Mutating a helical minibinder against a Rhodobacterales flavodoxin

The chemical problem at this site was how to cover a greasy surface that had charges mixed into it. The target, a flavodoxin from Rhodobacterales, presented a helical stretch of aromatic side chains and leucines, interspersed with arginines and a histidine, with a tryptophan-bearing loop alongside. The structures were computed, and every effect on binding was a judgment drawn from a model's assessment of the interface, so nothing here was measured.

Target sequence: MAQGGIAIVYYSRSGHSERLARILSERLNATLIHLVAPRYQSGLFAYLRAGFHSLRQTCDLPEQAFDTLARYRAVIICGPVWTSYPATPLRGLLRSDIPMPKTVGLFLTCADHSPAQKAFDTAEADFGGPFTATASLSNDDEGTDRETRQIDSFCQTILSACGTLLVG

Starting binder, 67 residues: GKSKKERQAEILAKLVRKVHNAMFGGEPLEITEKEFEEFLEALKDAAKDNPEEYQEMKKLLKEVYSL

Predicted starting complex, target first:
């Protein structure tokens, strides 16, 4: 089997998820792919659209072309939680019919310490199946031992699943 | 007295705070009938150079007001 790399598709409005995605990229030697969602990104109307769409659980499908995500051995989807759901652009990606590899992970950032289970359940419904690994990180936990443990555990699961054989 | 511009800015700031609290604060988005009408007028004024944007915001605000 050809060895594809690992990709991280990330969306970030305030920078927290971009920060996390960059850490994951260093740990996994992964390619960063920015999910661009300009209709949700800056200004008053983009902010209101983000909130209204999140509350209604509607979303724009991605306008960005993702040529061959399925060629990677693993894809990690990274972004924030809005209104207890994955951020609206992530929902658009997850609902799309873009082909994905067998190993797909989801790592969410949260503004508070509330459990992210509702967001994970919602993402699984959008995606149409389980993720290989899920994790979340409260913004207040950035730079802490908890962050390190979450990242280490998530990366271990991804690497174990995507055909990287670890000796011992 | 506040000018119309200042009053409209305060109305939009209130809408932004309500949306922010729903997105991140775990609060439901609750809008009274009076607020709904004030928000629509403020959005119409803010989007005066982009009527398609106003129509989208009007549709979205109506949808969340009905929740």
């Amino acid at each position: 089997m050809a060895q594809g790399g690992i990709a991280i598709v990330y969306y970030s409005r305030s920078g927290h998820s971009e920060r996390l995605a960059r850490i994951l990229s260093e740990r996994l030697n992964a390619t960063l792919i920015h999910l661009v969602a300009p209709r949700y990104q800056s200004g008053l109307f983009a902010y209101l659209r983000a909130g209204f769409h999140s509350l209604r659980q509607t979303c724009d499908l991605p306008e960005q072309a993702f040529d061959t995500l399925a060629r990677y051995r693993a894809v990690i989807i990274c972004g924030p939680v809005w209104t207890s759901y994955p951020a609206t652009p992530l929902r658009g990606l997850l609902r799309s019919d873009i082909p994905m590899p067998k190993t797909v992970g989801l790592f969410l950032t949260c503004a508070d310490h509330s459990p992210a289970q509702k967001a994970f359940d919602t993402a699984e419904a959008d995606f149409g199946g389980p993720f290989t690994a899920t994790a979340s990180l409260s913004n207040d936990d950035e730079g802490t031992d908890r962050e390190t443990r979450q990242i280490d555990s998530f990366c271990q699961t991804i690497l174990s699943a995507c055909g990287t054989l670890l000796v011992g | 007295g506040k000018s119309k511009k200042e009053r409209q800015a305060e109305i939009l700031a209130k809408l932004v705070r309500k949306v922010h609290n729903a997105m991140f604060g775990g609060e439901p988005l609750e809008i009274t009938e009076k607020e709904f009408e004030e928000f629509l007028e403020a959005l119409k004024d803010a989007a005066k150079d982009n009527p398609e944007e106003y129509q989208e915001m009007k549709k979205l605000l109506k949808e969340v007001y009905s929740l």

In the starting model, binder helix 1 lay against target L44, Y47, L48 and F52 and reached the loop at W82 and T83. Helix 2 touched target F45, while helix 3 ran along the target from F45 to R56. Each trial was made from and compared with the best design so far, called the reference.

Trial 1 examined L60D, and the predicted result was a gain in binding over the starting design. On binder helix 3, the leucine had rested against target R49, F52 and H53. Aspartate kept the F52 contact, hydrogen bonded to H53 and formed a salt bridge with R56. A carboxylate probably suited this basic patch better than a hydrocarbon did, even though binder E56 lost its salt bridge to target R39. L60D was carried forward.

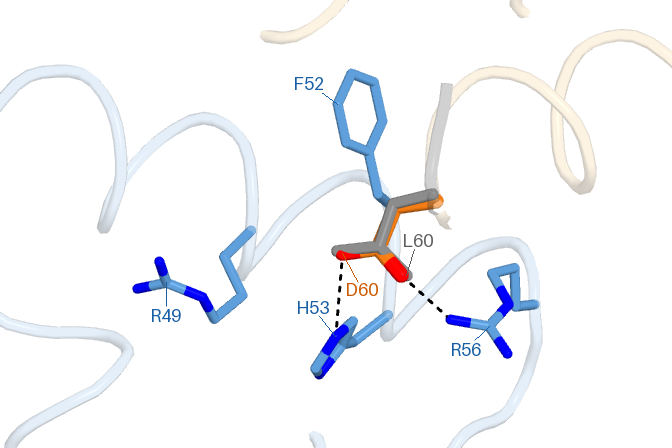
Binder L60D beside target R49, F52, H53 and R56, with the old side chain gray, the new one orange and target residues blue. Each close-up shows one of several predicted models, with close polar atoms joined by dashes; only those that persist from model to model count as bonds in the text.

In trial 2, A46M/D60Y/E63D looked like a far worse binder than the reference in the prediction. Binder M46 reached target L44 and F45, and D63 preserved the salt bridge that glutamate had made with target R56. Binder Y60 still hydrogen bonded to target H53 but could not pair with the charge on R56. That was a plausible cause, although the three mutations were not separated.

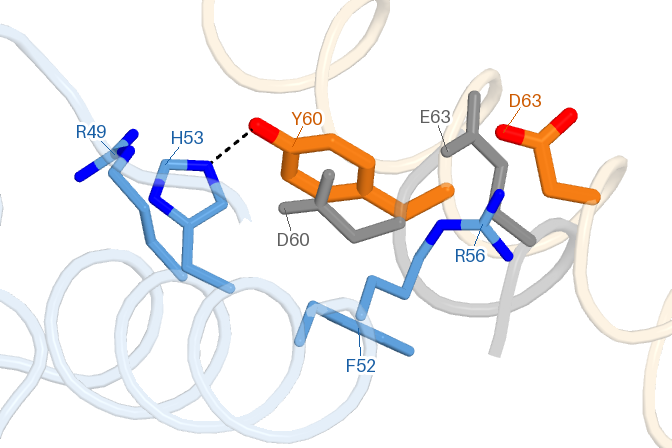
Binder D60Y and E63D with target R49, F52, H53 and R56.

Trial 3, A47E/D60V/L67F, led to a large loss of predicted affinity. Binder V60 touched target F52 and H53 without either of aspartate's polar interactions. Binder E47 put a charge against the ring of target F45, and the terminal F67 lost leucine's contact with target L55. Any of these could have contributed.

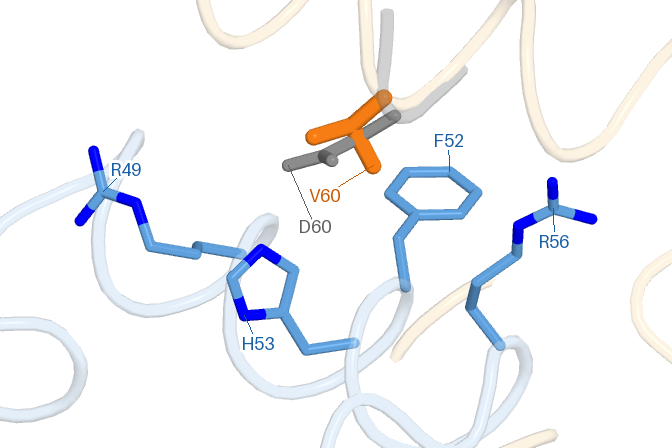
Binder D60V with target R49, F52, H53 and R56.

Trial 4 tested D60H alone, and computed binding fell far below the reference. Histidine stayed against target F52 but made neither the hydrogen bond to H53 nor the salt bridge to R56. This suggested that polarity alone was insufficient here, and that aspartate's charge or small size mattered.

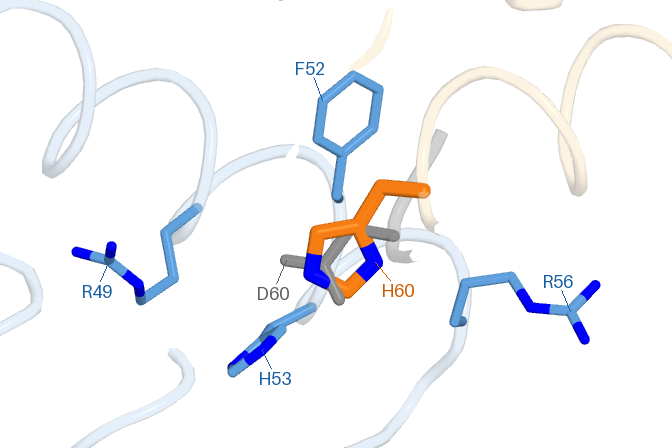
Binder D60H among target R49, F52, H53 and R56.

The A46L/A47L/L67F variant of trial 5 was modelled as a much weaker binder. Both new leucines on helix 2 contacted target F45, but binder L43 and E53 lost touch with that ring, and F67 again found no steady partner. The larger side chains may have crowded their neighbours, though their effect could not be separated from that of L67F.

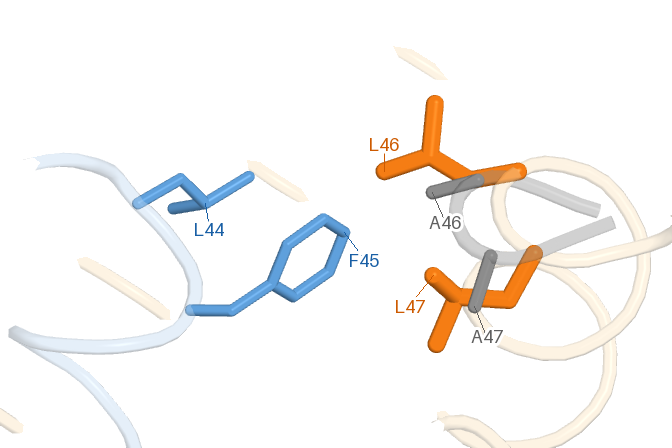
Binder A46L and A47L with target L44 and F45.

Trial 6, L15Y/M23K/L43I, brought a steep drop in predicted affinity. In the reference, binder L15 had covered target L48 and F52, binder L43 had touched target F45, and binder M23 had nestled among target Y47, A50, G51 and W82. The variant could not be placed reliably, so its contacts were unknown. Adding a hydroxyl and a charge to those nonpolar contacts was a possible cause.

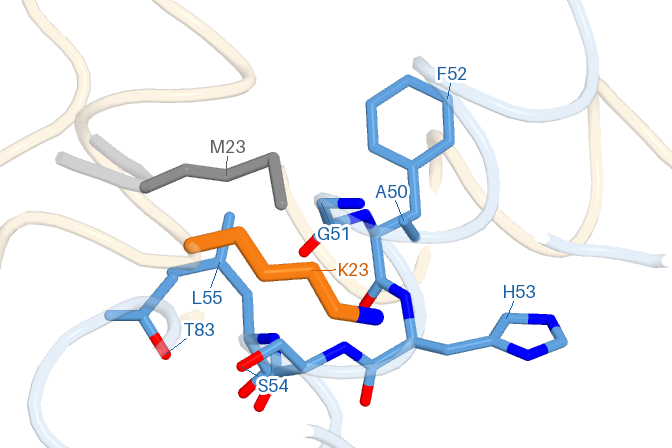
Binder M23K, laid onto the earlier design's pose, near target A50, G51, F52, L55 and T83.

Trial 7 examined G25Y, and the result was a gain in predicted binding. Glycine at the end of binder helix 1 had made no lasting contact, whereas tyrosine reached target D112. Binder F24 lost its contact with target W82, but extending the interface onto the D112 loop apparently outweighed that. The reference now carried G25Y/L60D.

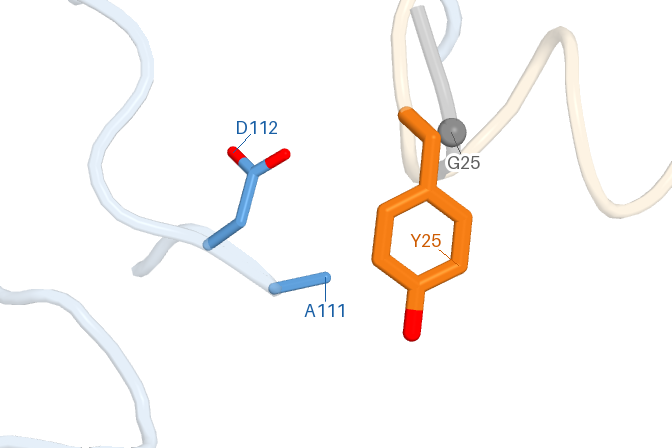
Binder G25Y with target A111 and D112.

In trial 8, E53L looked neither better nor worse than the reference in predicted binding. The binder glutamate had touched target F45 and formed a salt bridge with R49, while leucine kept only the F45 contact. Exposed salt bridges often contribute little because water competes for both partners, which may have applied here. The mutation was not kept.

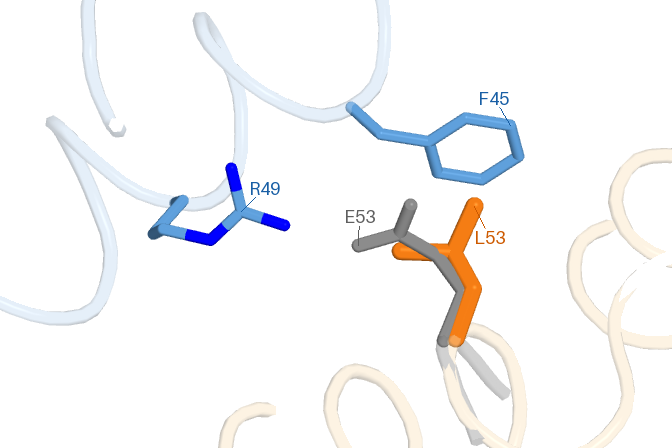
Binder E53L with target F45 and R49.

Trial 9, H20W/E53F/K59D, sharply lowered predicted affinity. Binder W20 still lay against target Y47, but a backbone hydrogen bond replaced the one histidine had made. Binder F53 only grazed target F45, and position 59 had no steady contact before or after. Binder D60 also lost its hydrogen bond to target H53, and binder E63 its salt bridge to target R56, so the damage could not be assigned to one place.

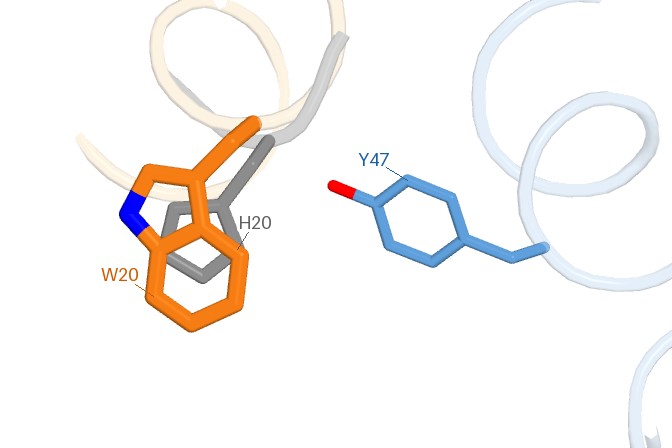
Binder H20W with target Y47.

Trial 10 tested V16F/M23S/F24V, and the computed result was a large loss of binding. All three original binder residues had touched target Y47, with M23 also reaching W82 and F24 reaching A111. No trustworthy arrangement emerged for the variant. Shrinking two side chains while enlarging a third presumably spoiled the fit of helix 1.

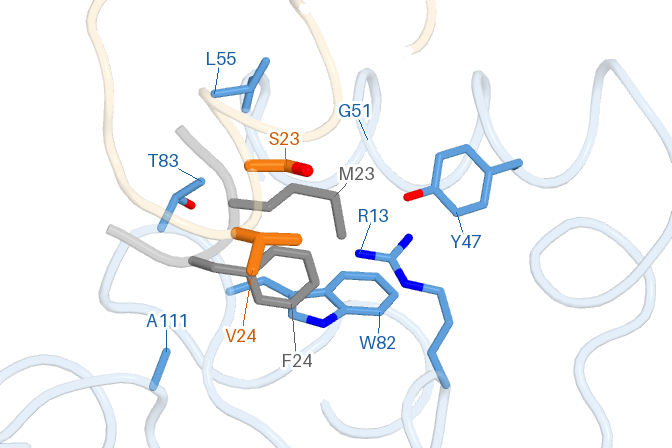
Binder M23S and F24V with target residues including Y47, G51, W82, T83 and A111.

The E63Q variant of trial 11 was predicted to bind about as well as the reference. Glutamine remained against target R56 and replaced the salt bridge with a hydrogen bond, so a neutral polar partner seemed sufficient at this position. The reference kept E63.

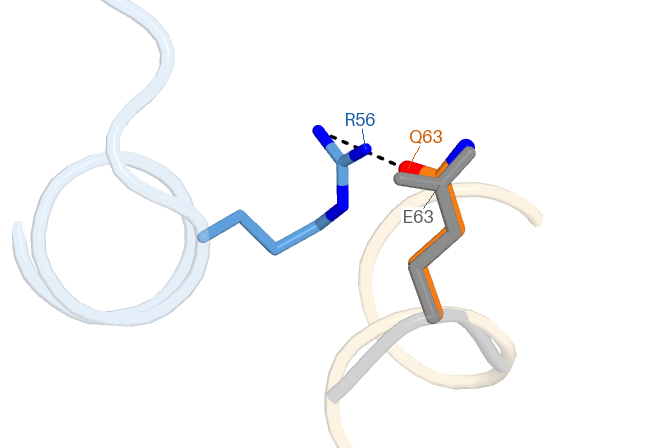
Binder E63Q with target R56.

Trial 12, F24E/L29F/E53L, gave a gain in predicted affinity. Binder E24 only brushed target Y47 and A111, where phenylalanine had packed, while binder F29 and L53 kept the contacts with target L55 and F45 respectively. Elsewhere, binder L12 picked up target L44 and binder Y25 picked up target A111, although D60 lost its hydrogen bond to target H53. Since E53L alone had been neutral, the benefit probably involved position 24, position 29 or the combination. All three mutations entered the reference.

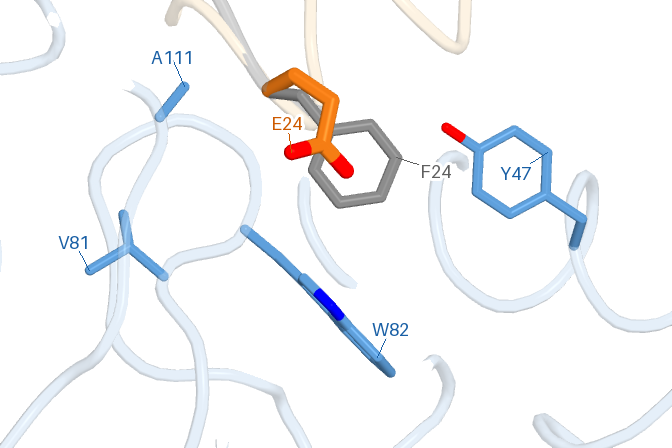
Binder F24E with target Y47, V81, W82 and A111.

Trial 13 examined E24F/F29W/L53R, and predicted binding declined. The restored binder F24 contacted target Y47, W82 and A111, and binder W29 spanned target F52 and L55, so added contact did not guarantee improvement. Binder R53 still touched target F45, but it put a positive charge where glutamate had once paired with target R49. Repulsion there, or binder Y25 losing target A111, might have offset the extra packing.

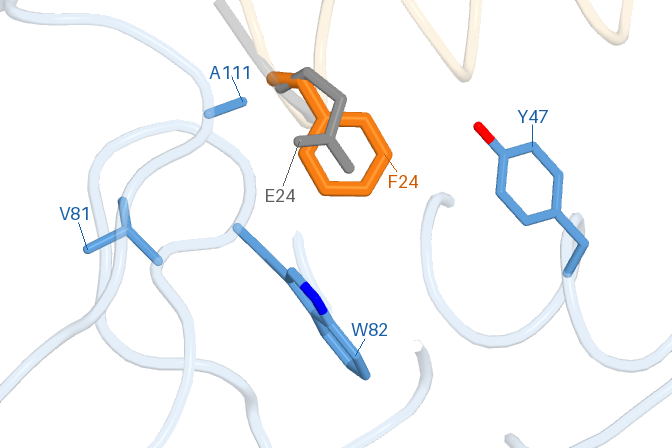
Binder E24F with target Y47, V81, W82 and A111.

In trial 14, D60M looked like a worse binder than the reference in the model. By then the aspartate's only steady contact was target F52, and methionine touched both F52 and H53. The contacts did not explain the loss, though longer-range attraction between aspartate and the target's arginines could have.

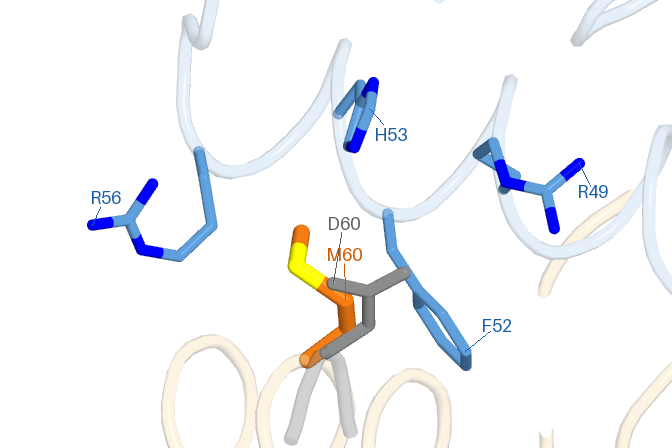
Binder D60M with target R49, F52, H53 and R56.

Trial 15, K14E/E24N/L53I, left predicted affinity about level, and the reference stood. Binder position 14 stayed out of contact, N24 rested on target A111, and I53 took over leucine's contact with target F45. Barring effects that cancelled, these positions had some latitude.

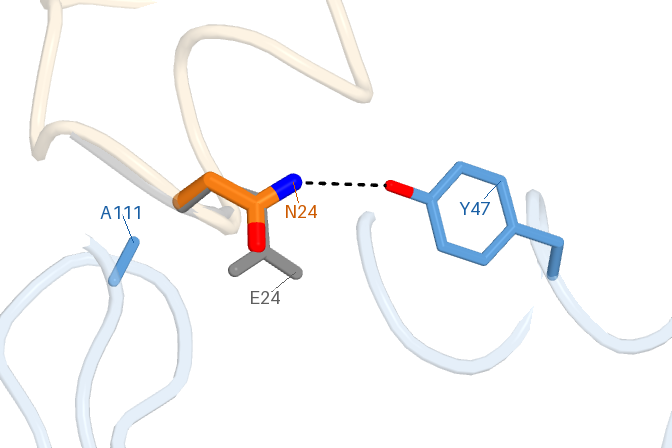
Binder E24N with target Y47 and A111.

Trial 16 tested D60H on the updated reference, and the outcome was a large predicted loss. Both side chains contacted only target F52, so the contacts offered no explanation. The agreement with trial 4 nevertheless showed that the preference for aspartate held in two backgrounds.

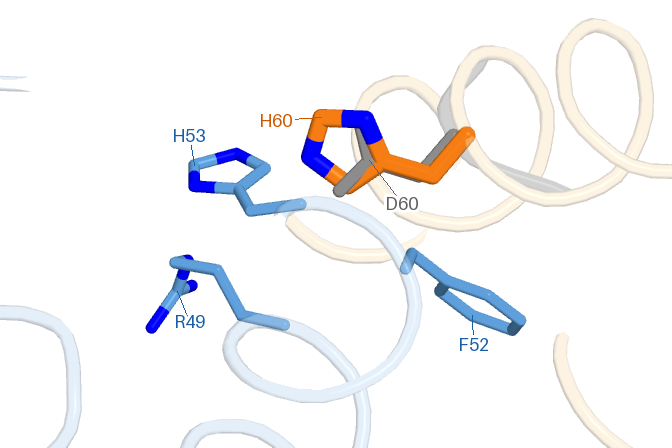
Binder D60H with target R49, F52 and H53.

The L67N variant of trial 17 appeared no stronger or weaker in computed binding and was not adopted. The binder's terminal leucine had only skimmed target L55 and R56, and asparagine made no lasting contact. There was apparently little to lose.

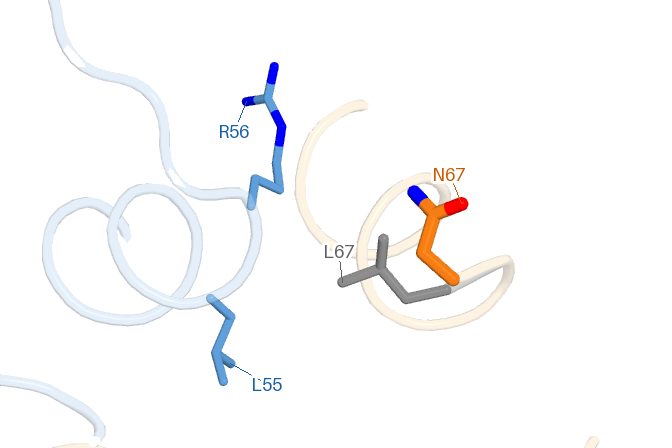
Binder L67N with target L55 and R56.

Trial 18, A46G, came out at roughly equal predicted affinity. Alanine and glycine both made only glancing contact with target F45, while binder L43 gained contact with that ring. The methyl group seemed dispensable, but the reference retained it.

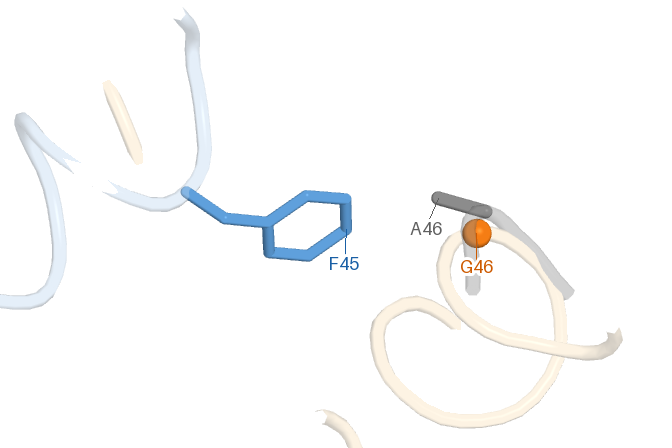
Binder A46G with target F45.

Trial 19 examined M23K alone, and predicted binding was far worse. Lysine preserved the backbone hydrogen bond to target T83 and still touched Y47, A50 and W82, but it lost the packing against G51 and T83. The likely cost was placing a charged amine in a largely nonpolar pocket. This also made M23K a credible contributor to the loss in trial 6.

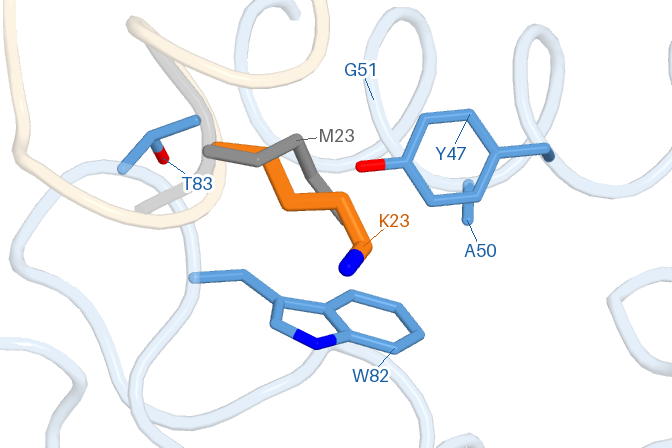
Binder M23K with target Y47, A50, G51, W82 and T83.

The best design overall was the reference established in trial 12, carrying F24E/G25Y/L29F/E53L/L60D. It was predicted to bind far better than the start, and its interface was modelled with confidence.

Final sequence: GKSKKERQAEILAKLVRKVHNAMEYGEPFEITEKEFEEFLEALKDAAKDNPELYQEMKKDLKEVYSL

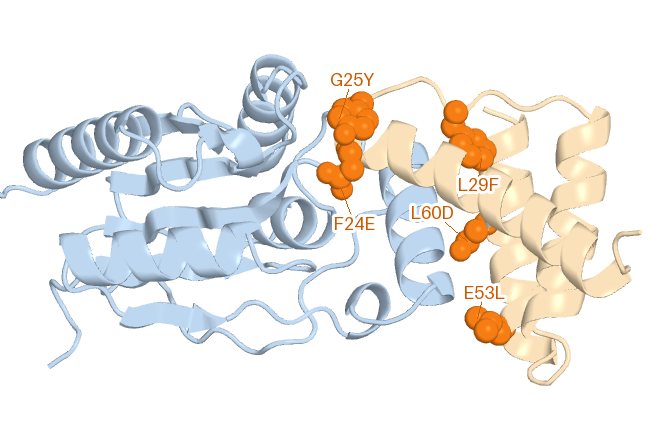
The final complex, with the target pale blue, the binder pale orange and side chains that differ from the start as orange spheres.

Taken together, the predictions favored a nonpolar core with acidic or polar groups at its basic edge. Binder M23 filled the pocket formed by target Y47, A50, G51, W82 and T83, with binder H20 hydrogen bonding to Y47 nearby. Binder L12, L15, V19, F29, M57, L61 and V64 covered the target helix's leucines and phenylalanines, although most of these were never mutated. Tyrosine at binder position 25 extended the interface to the target loop at A111 and D112. Near target R56, binder position 60 favored aspartate over every alternative tried, while position 63 accepted glutamate or glutamine.

The predictions were more permissive at binder position 24, where glutamate or asparagine served, and at 53, where glutamate, leucine or isoleucine did. They argued most directly against lysine at 23 and against replacing D60. Larger residues at binder positions 46 and 47 appeared only in losing combinations, so small side chains remained the safer choice beside target F45.